# An antibody Fv against a DUF2283 domain-containing protein

The binder covers a stretch of β-strands and adjoining loops on a DUF2283 domain-containing protein from the Patescibacteria group. This surface has a hydrophobic middle and a polar, charged rim. All structures and effects on binding described here are computed estimates, and none has been measured.

Target sequence: MGKQTFHLKYDPDTDILNVSFGRARKSVSVEQEPEVFVRIDTENQEIAGFTVLGFKNSFLTRKQELTFTP

Starting Fv: VH: QVQLQESGPGLVKPSETLSLTCTVSGGSSSINFLSWIRQPPGKGLEWIGYITPALKTFYNPSLKSRVTISVDTSKKQFSLKLSSVTAADTAVYYCARLMPTDEVHTPYIWGQGTMVTVSS VL: QSALTQPASVSGSPGQSITISCTGTSSDVGGSNYVSWYQQHPGKAPKFMIYDVDIRPSGVSNRFSGSKSGNTASLTISGLQAEDEADYYCSSSTGDYTVAFGGGTKLTVL

Predicted structure:
């Protein structure tokens, strides 16, 4: 695979971090861990991105780590 | 799996304040990103408001002057207060957890609901 | 804040396909891909059926499908079964962190 662009979007009004791999694609959201949703591409089952609820107020405060195997 | 349970009085007198609590259980349940939705008997769903992980609240403009939504993180309780109730506030009240997809906030887990009747 | 318009009722026979419409404006249904559908049996809480216009959550039958054209979203139910008899609601993002629901459609299976 060639280089992929990573897109990070943080909304401070909701405290939600969205991370997307590559361009937009249709995906199913699965809550893989408490407050962490993984987005799965509906066509090829690749990980399309993830969403963290409470990024500033929970994730960063607890120094959590997320690990994904592409 | 996250589970939501509404509780509160079944009967409230006109002009008083309706107070409801949603208890969140299952997993390491977040008590934020939760919404209140109501349904008058025989009618459709009406969004009341929600609280975000930033602890900011967003309310239905038609109810905003009478509604307070709050959380108590130590008790894992998500609350609704609706002041100055009338018979028009008679409804089944639901709490729901919102699922973020990209930039959307949609109810995906619902409690079973609790009926509140406003009557003398 | 604008209510989304759904037909009050639709009906079909077992095995047929039916479509329930949800019409909004360019500021909600027409302007977003964040349309959801809910099924509600009498006395029960709504069940999450479709989100993001056409994505089925895990455990929802593939007889349910969604689509959108312009300001109108649609829920299609193929192979109607008696258990599909219920009320159906659409919802859409309206921007500014708000959500609108449709008025609901009663589906009768004859």
């Amino acid at each position: 695979m060639g280089k992929q662009t990573f897109h990070l979007k943080y909304d401070p009004d909701t405290d939600i971090l969205n991370v997307s791999f590559g361009r937009a694609r249709k995906s199913v959201s699965v809550e893989q861990e408490p407050e962490v949703f993984v987005r799965i591409d509906t066509e090829n089952q690749e990980i399309a991105g993830f969403t963290v609820l409470g990024f500033k107020n929970s994730f960063l405060t607890r120094k959590q780590e997320l690990t994904f195997t592409p | 799996q996250v589970q939501l349970q509404e509780s509160g009085p079944g009967l409230v007198k006109p002009s008083e304040t309706l107070s409801l609590t949603c208890t969140v259980s299952g997993g390491s349940s977040s008590i934020n990103f939760l919404s209140w939705i109501r349904q008058p008997p025989g009618k459709g769903l009406e969004w009341i408001g929600y609280i975000t992980p930033a602890l900011k609240t967003f309310y239905n403009p038609s109810l905003k002057s009478r509604v307070t939504i709050s959380v108590d993180t130590s008790k894992k309780q998500f609350s609704l207060k609706l002041s100055s109730v009338t018979a028009a506030d008679t409804a089944v009240y639901y709490c729901a957890r919102l699922m973020p997809t990209d930039e959307v906030h949609t109810p995906y887990i619902w409690g079973q609901g609790t009926m509140v009747t406003v009557s003398s | 804040q604008s209510a989304l318009t759904q037909p009050a009722s639709v009906s079909g026979s077992p095995g047929q396909s039916i479509t329930i419409s949800c019409t909004g404006t360019s500021s909600d249904v027409g302007g977003s891909n964040y349309v959801s559908w809910y099924q509600q049996h009498p006395g029960k809480a709504p069940k999450f059926m479709i989100y993001d216009v056409d994505i089925r959550p895990s455990g929802v039958s593939n007889r349910f499908s969604g689509s959108k054209s312009g300001n109108t979203a649609s829920l299609t139910i193929s192979g109607l079964q008696a258990e599909d008899e219920a009320d159906y609601y659409c919802s859409s993002s309206t921007g500014d962190y708000t959500v609108a629901f449709g008025g609901g459609t009663k589906l009768t299976v004859l």

Binder residues carry the prefix HC (heavy chain) or LC (light chain), and unprefixed residues belong to the target. Numbering runs sequentially along each chain. Each variant is made from, and compared with, the current lead, initially the starting Fv.

1. The predicted verdict on HC S30F + HC T52Y + LC Y51H is reduced binding. In the current lead, HC S30 hydrogen-bonds to target E35, HC T52 to the backbone of D13, and framework residue LC Y51 to the backbone of S29. Phenylalanine cannot make such a bond, and the other replacements move the polar groups. No reliable pose emerges, so the edits cannot be judged separately, and all are dropped.

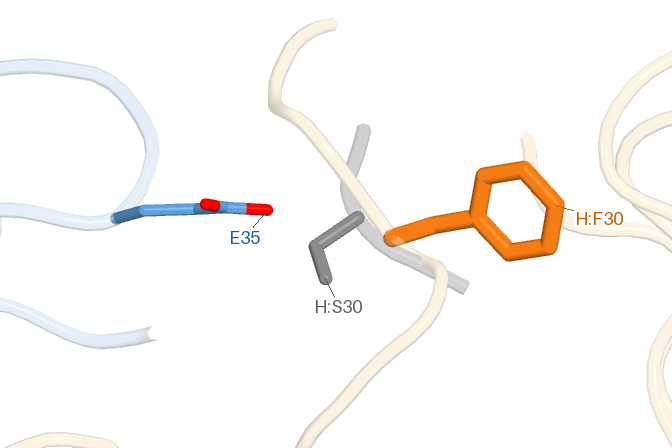
HC S30F near target E35, overlaid on the earlier pose, with the old side chain gray, the new one orange and target residues blue. Here and below, any dashes link polar atoms that lie close in one sampled model; a bond that most other predictions lack is treated as absent in the text.

2. Per the model, LC D54T + LC Y97W probably impairs recognition of the target. Threonine lacks the charge with which LC D54 pairs with K26. Tryptophan lacks the hydroxyl of LC Y97, a residue that hydrogen-bonds to D11 and rests on T14. Either loss could matter, but the variant's placement is too uncertain to tell, and it is set aside.

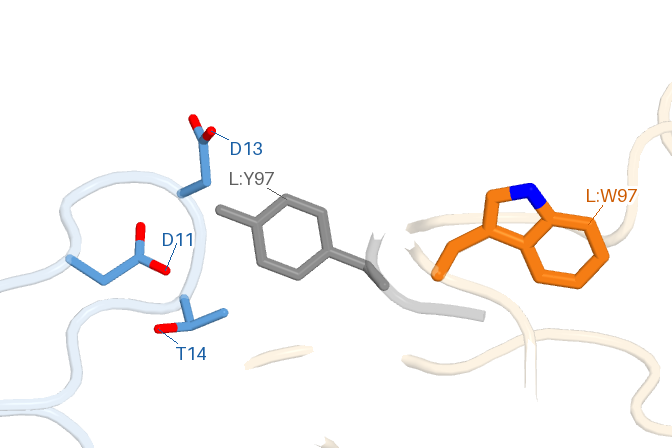
LC Y97W overlaid on the earlier pose, with target D11, D13 and T14.

3. The HC D102E variant is predicted to leave the binder better able to bind the target. The aspartate in CDR-H3 only grazes N18. Glutamate forms a salt bridge with R39 and a hydrogen bond to S20, while its backbone bonds to N18. The extra methylene apparently brings the same charge within reach of its partners. This becomes the current lead.

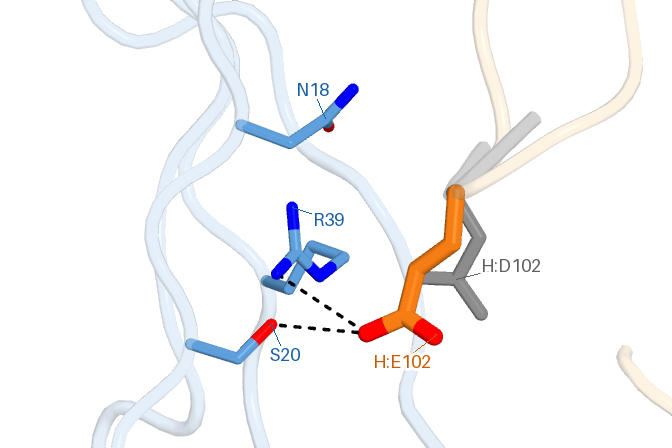
HC D102E with target N18, S20 and R39.

4. When HC R97Y + HC Y108K + LC I55H is introduced, the modelled complex is weaker. HC R97 gives up its salt bridge with E31, and HC Y108 its hydrogen bond to E31 and packing against F37. Neither replacement holds a steady contact, so the new lysine does not stand in for the arginine. LC H55 lies against K26, whereas isoleucine lay against V28, and the LC Y51 bond to S29 also goes. Abandoning E31 is one plausible cost of these edits, which are discarded.

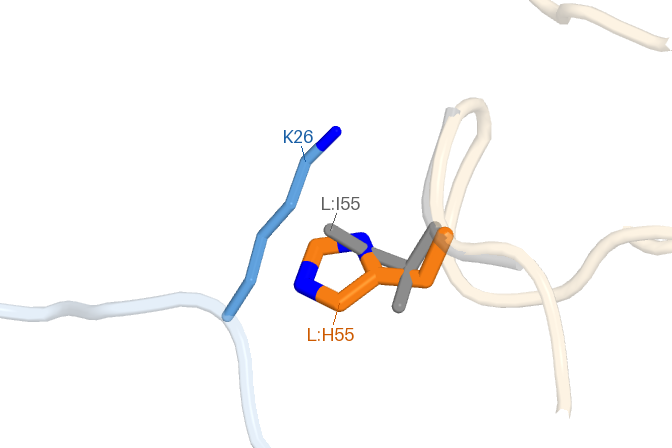
LC I55H near target K26, with the old binder laid onto the new pose.

5. With HC P100Q, the binder is predicted to bind much less tightly. Proline sits against F37, T51 and L53 in the largely nonpolar middle of the site, and no credible pose is found with glutamine. A flexible polar side chain probably suits this patch poorly, and CDR-H3 may also need the ring's rigidity. Proline stays.

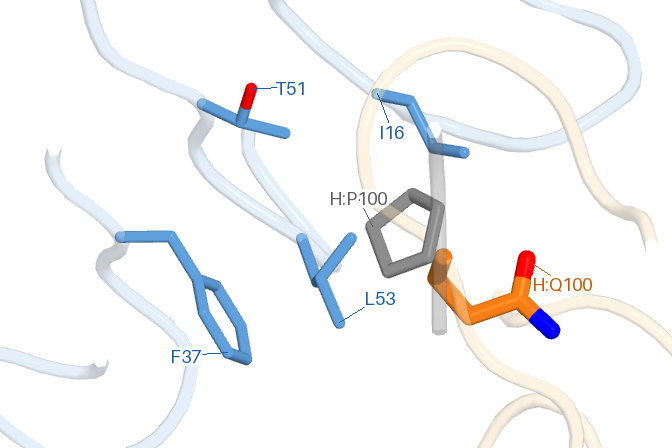
HC P100Q with target I16, F37, T51 and L53.

6. The computed verdict on HC N32L is improved binding. Neither asparagine nor leucine touches the target steadily from this CDR-H1 position. Elsewhere, the HC P53 backbone loses a hydrogen bond to N57, and LC D54 stops packing against K26. The contacts do not explain the gain, but the variant becomes the current lead.

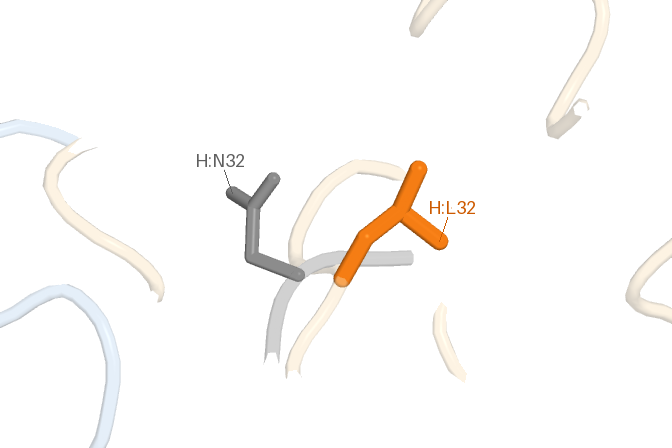
HC N32L, with no target residue close enough to be drawn.

7. Per the model, HC T52G probably impairs recognition severely. Threonine in CDR-H2 hydrogen-bonds to the D13 backbone and lies against T14. Glycine has no side chain for either role and may loosen the loop. The variant finds no dependable pose, and threonine is retained.

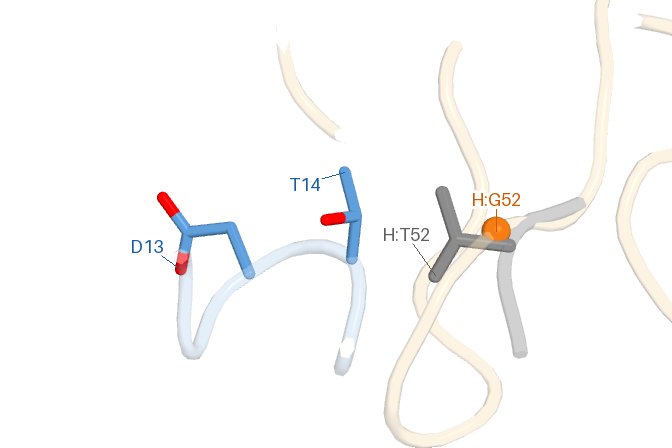
HC T52G overlaid on the earlier pose, with target D13 and T14.

8. The HC M99L variant is expected to leave the binder about as able to bind the target as before. Leucine rests on F37 as methionine does, suggesting that either nonpolar side chain serves. New packing of HC I31 against L53 and LC D54 against K26 brings no clear benefit. The current lead is unchanged.

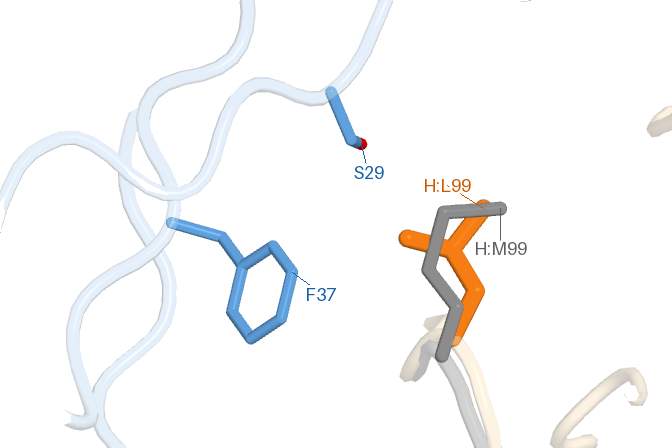
HC M99L with target S29 and F37.

9. When HC F33L + HC M99L + HC E103D is introduced, the predicted complex is tighter. HC L33 keeps the phenylalanine's contacts with I16 and L53, and HC L99 reaches S29 as well as F37. HC D103 forms a salt bridge with K9, which the glutamate in the current lead only brushes. HC L32 settles against L53, while HC P53 leaves T14 for I16 and L53. Since HC M99L alone was neutral, the gain probably involves the other edits, though their shares are unknown. All three are carried forward.

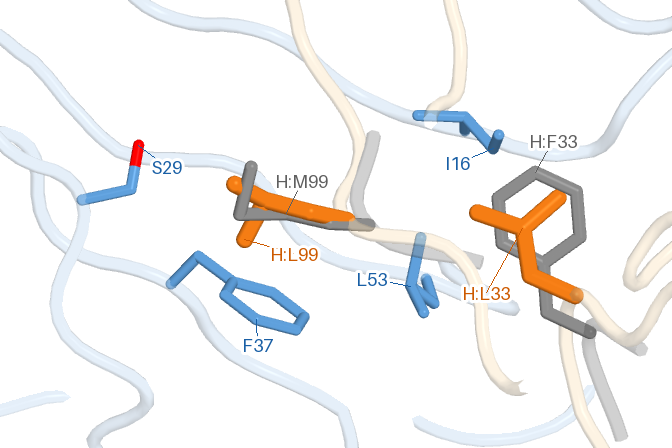
HC F33L and HC M99L with target I16, S29, F37 and L53.

10. With HC L33A, the binder appears in the model to bind far less tightly. Leucine, like phenylalanine before it, covers I16 and L53. A methyl group is probably too small to fill that space, and the pose becomes uncertain. Leucine stays.

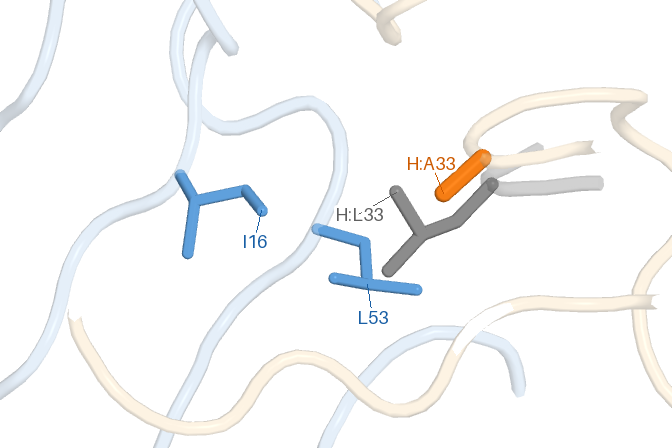
HC L33A with target I16 and L53.

11. The predicted verdict on HC R97W is sharply reduced binding. The salt bridge with E31 disappears, and tryptophan finds no lasting contact. CDR-H1 also suffers: HC S28 leaves P34, and HC L32 leaves E35 and L53. HC H105 gains packing against I16, but the edit is rejected. Together with variant 4, this suggests that an aromatic ring cannot replace the positive charge facing E31.

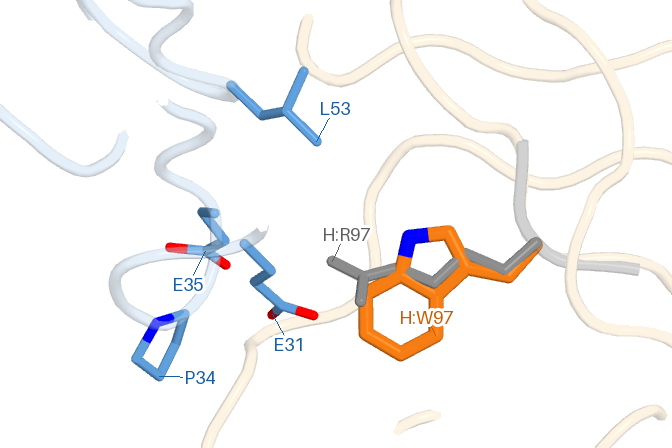
HC R97W with target E31, P34, E35 and L53.

12. Per the model, HC P53E + HC L99N probably impairs recognition greatly. HC P53 lies against I16 and L53, and HC L99 against S29 and F37. Both edits put polar groups onto largely hydrophobic surface, where shedding water is likely to be costly. No trustworthy pose results, and neither edit is kept.

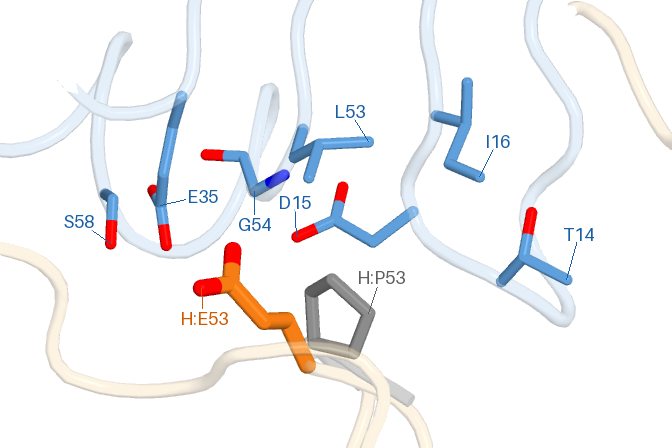
HC P53E with nearby target residues including I16, E35 and L53.

13. The HC L32I variant is predicted to leave the binder less able to bind the target. Isoleucine touches E35 and L53 just as leucine does, and LC Y97 gains packing against T14, so the contacts offer no explanation. Branching closer to the backbone may suit the loop less well. Leucine is retained.

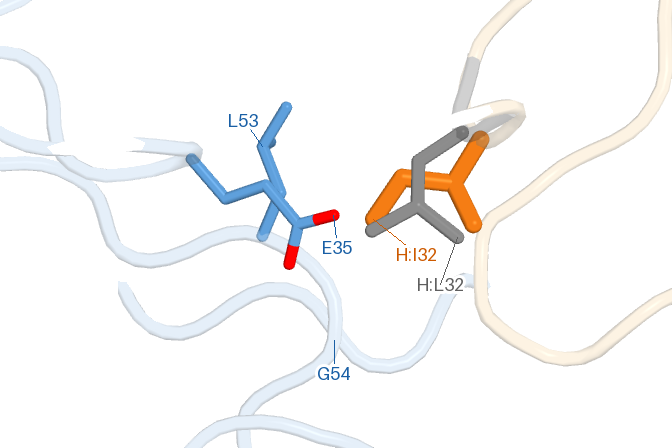
HC L32I with target E35, L53 and G54.

14. When HC V104G + HC H105K is introduced, the computed complex is tighter. HC position 104 has no steady target contact before or after, and the lysine only skims T14 and I16, much as histidine skimmed I16. LC D54 gains packing against K26, and LC Y97 against T14. The benefit may be indirect, perhaps through the shape of CDR-H3, and cannot be assigned to either edit. Both enter the current lead.

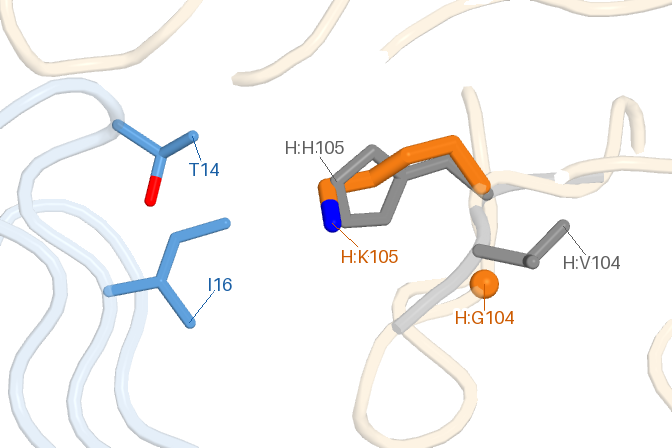
HC V104G and HC H105K with target T14 and I16.

15. With HC P53A, the binder is expected to bind less tightly. Proline's packing against I16, L53 and G54 gives way to a backbone hydrogen bond to N57. Its neighbor HC A54 loses a backbone-to-backbone bond with T14 and its packing against T14 and D15. The ring thus seems both to cover hydrophobic surface and to position the next residue. Proline stays.

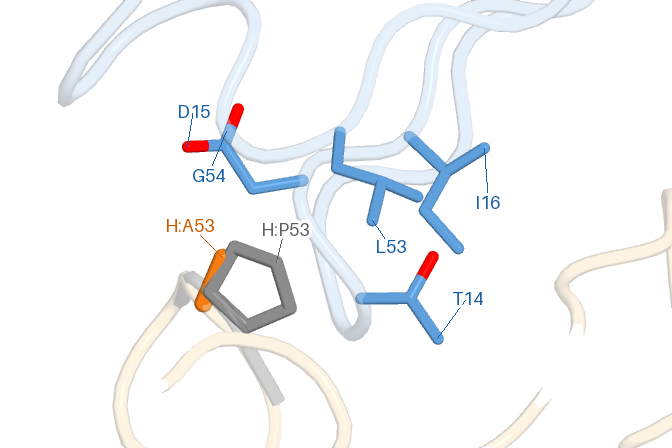
HC P53A with target T14, D15, I16, L53 and G54.

16. The modelled verdict on HC P53E is greatly reduced binding. The new residue hydrogen-bonds to the G54 backbone and to N57, but leaves I16 and L53 and brings its charge close to E35. HC A54 again loses hold of T14, and HC L33 slips off L53. Charge repulsion may explain why glutamate fares worse than alanine. The edit is dropped, and could by itself account for variant 12.

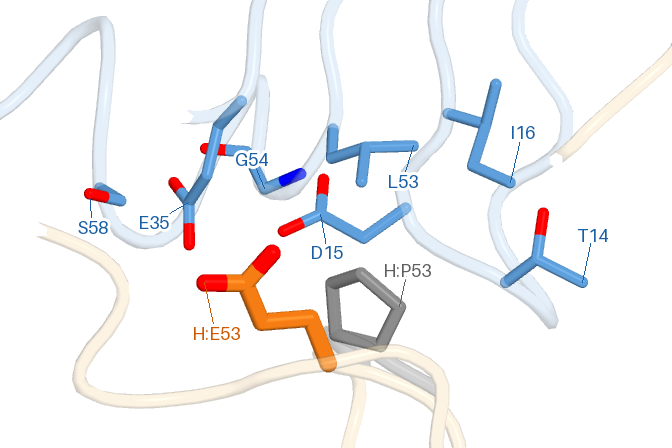
HC P53E with nearby target residues including E35, L53 and G54.

17. Per the model, HC P53A + LC S32Y probably impairs recognition. HC A53 touches D15 and bonds to N57, but proline's hydrophobic contacts and the hold of HC A54 on T14 and D15 are gone. LC position 32 makes no steady contact as serine or tyrosine. A new hydrogen bond from HC S28 to E31 evidently does not compensate, and the current lead stands.

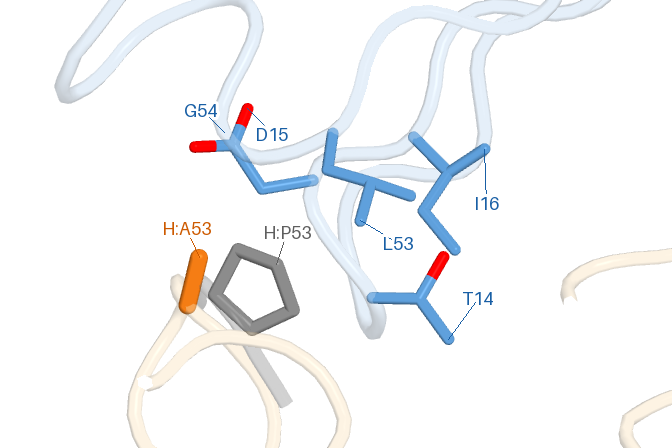
HC P53A with target T14, D15, I16, L53 and G54.

18. The HC L34A + HC P53A variant is predicted to leave the binder less able to bind the target. HC position 34 has no steady contact in either form. Alanine at HC position 53 again trades packing for the N57 bond, HC A54 loses its bond to T14, and HC L33 leaves I16, although HC S28 bonds to E31. Losing proline may suffice to explain the result, and neither edit is kept.

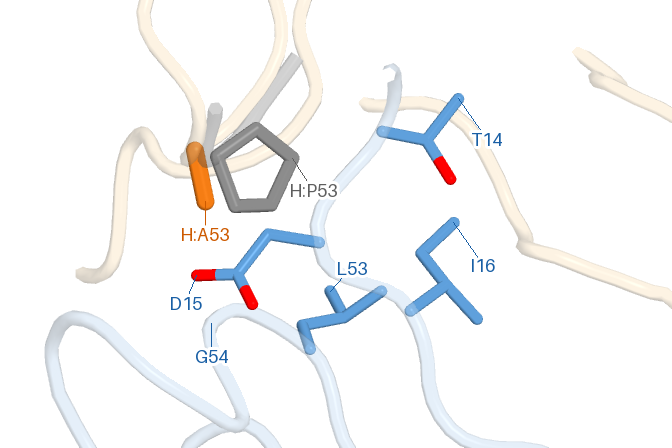
HC P53A with nearby target residues including T14, I16 and L53.

The best design is variant 14, which carries HC N32L + HC F33L + HC M99L + HC D102E + HC E103D + HC V104G + HC H105K and the original LC. It is predicted to bind far better than the starting Fv, with moderate confidence in the modelled interface.

Final Fv: VH: QVQLQESGPGLVKPSETLSLTCTVSGGSSSILLLSWIRQPPGKGLEWIGYITPALKTFYNPSLKSRVTISVDTSKKQFSLKLSSVTAADTAVYYCARLLPTEDGKTPYIWGQGTMVTVSS VL: QSALTQPASVSGSPGQSITISCTGTSSDVGGSNYVSWYQQHPGKAPKFMIYDVDIRPSGVSNRFSGSKSGNTASLTISGLQAEDEADYYCSSSTGDYTVAFGGGTKLTVL

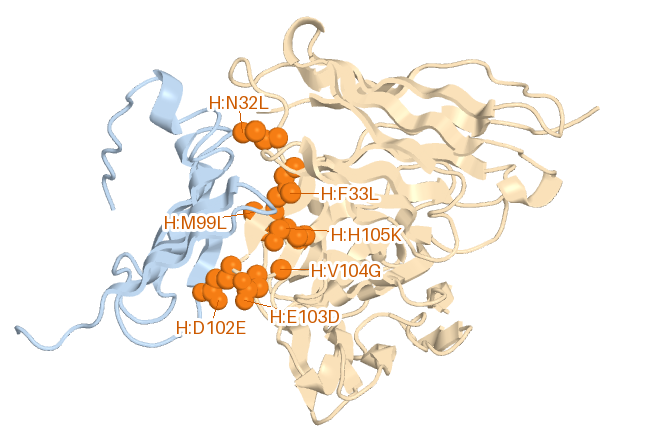
The final complex, with the target pale blue, the binder pale orange and side chains that differ from the start shown as orange spheres.

Against this target, the predictions favor nonpolar cover over I16, F37 and L53. That means prolines at HC 53 and HC 100, leucine rather than isoleucine at HC 32, a side chain as substantial as leucine at HC 33, and leucine or methionine at HC 99.

At the rim, they favor complementary charges of suitable reach: HC R97 for E31, HC E102 for R39 and HC D103 for K9. HC T52 and the HC A54 backbone hold the D13–T14 loop. The final model also pairs HC K56 with D13, LC D54 with K26, LC Y97 with D11 and LC Y51 with the S29 backbone, though none of these is tested alone.

The predictions disfavor polar side chains on the hydrophobic middle, an acid at HC 53 near E35, an aromatic ring in place of HC R97, and trimming HC 33, HC 52 or HC 53 to a smaller residue.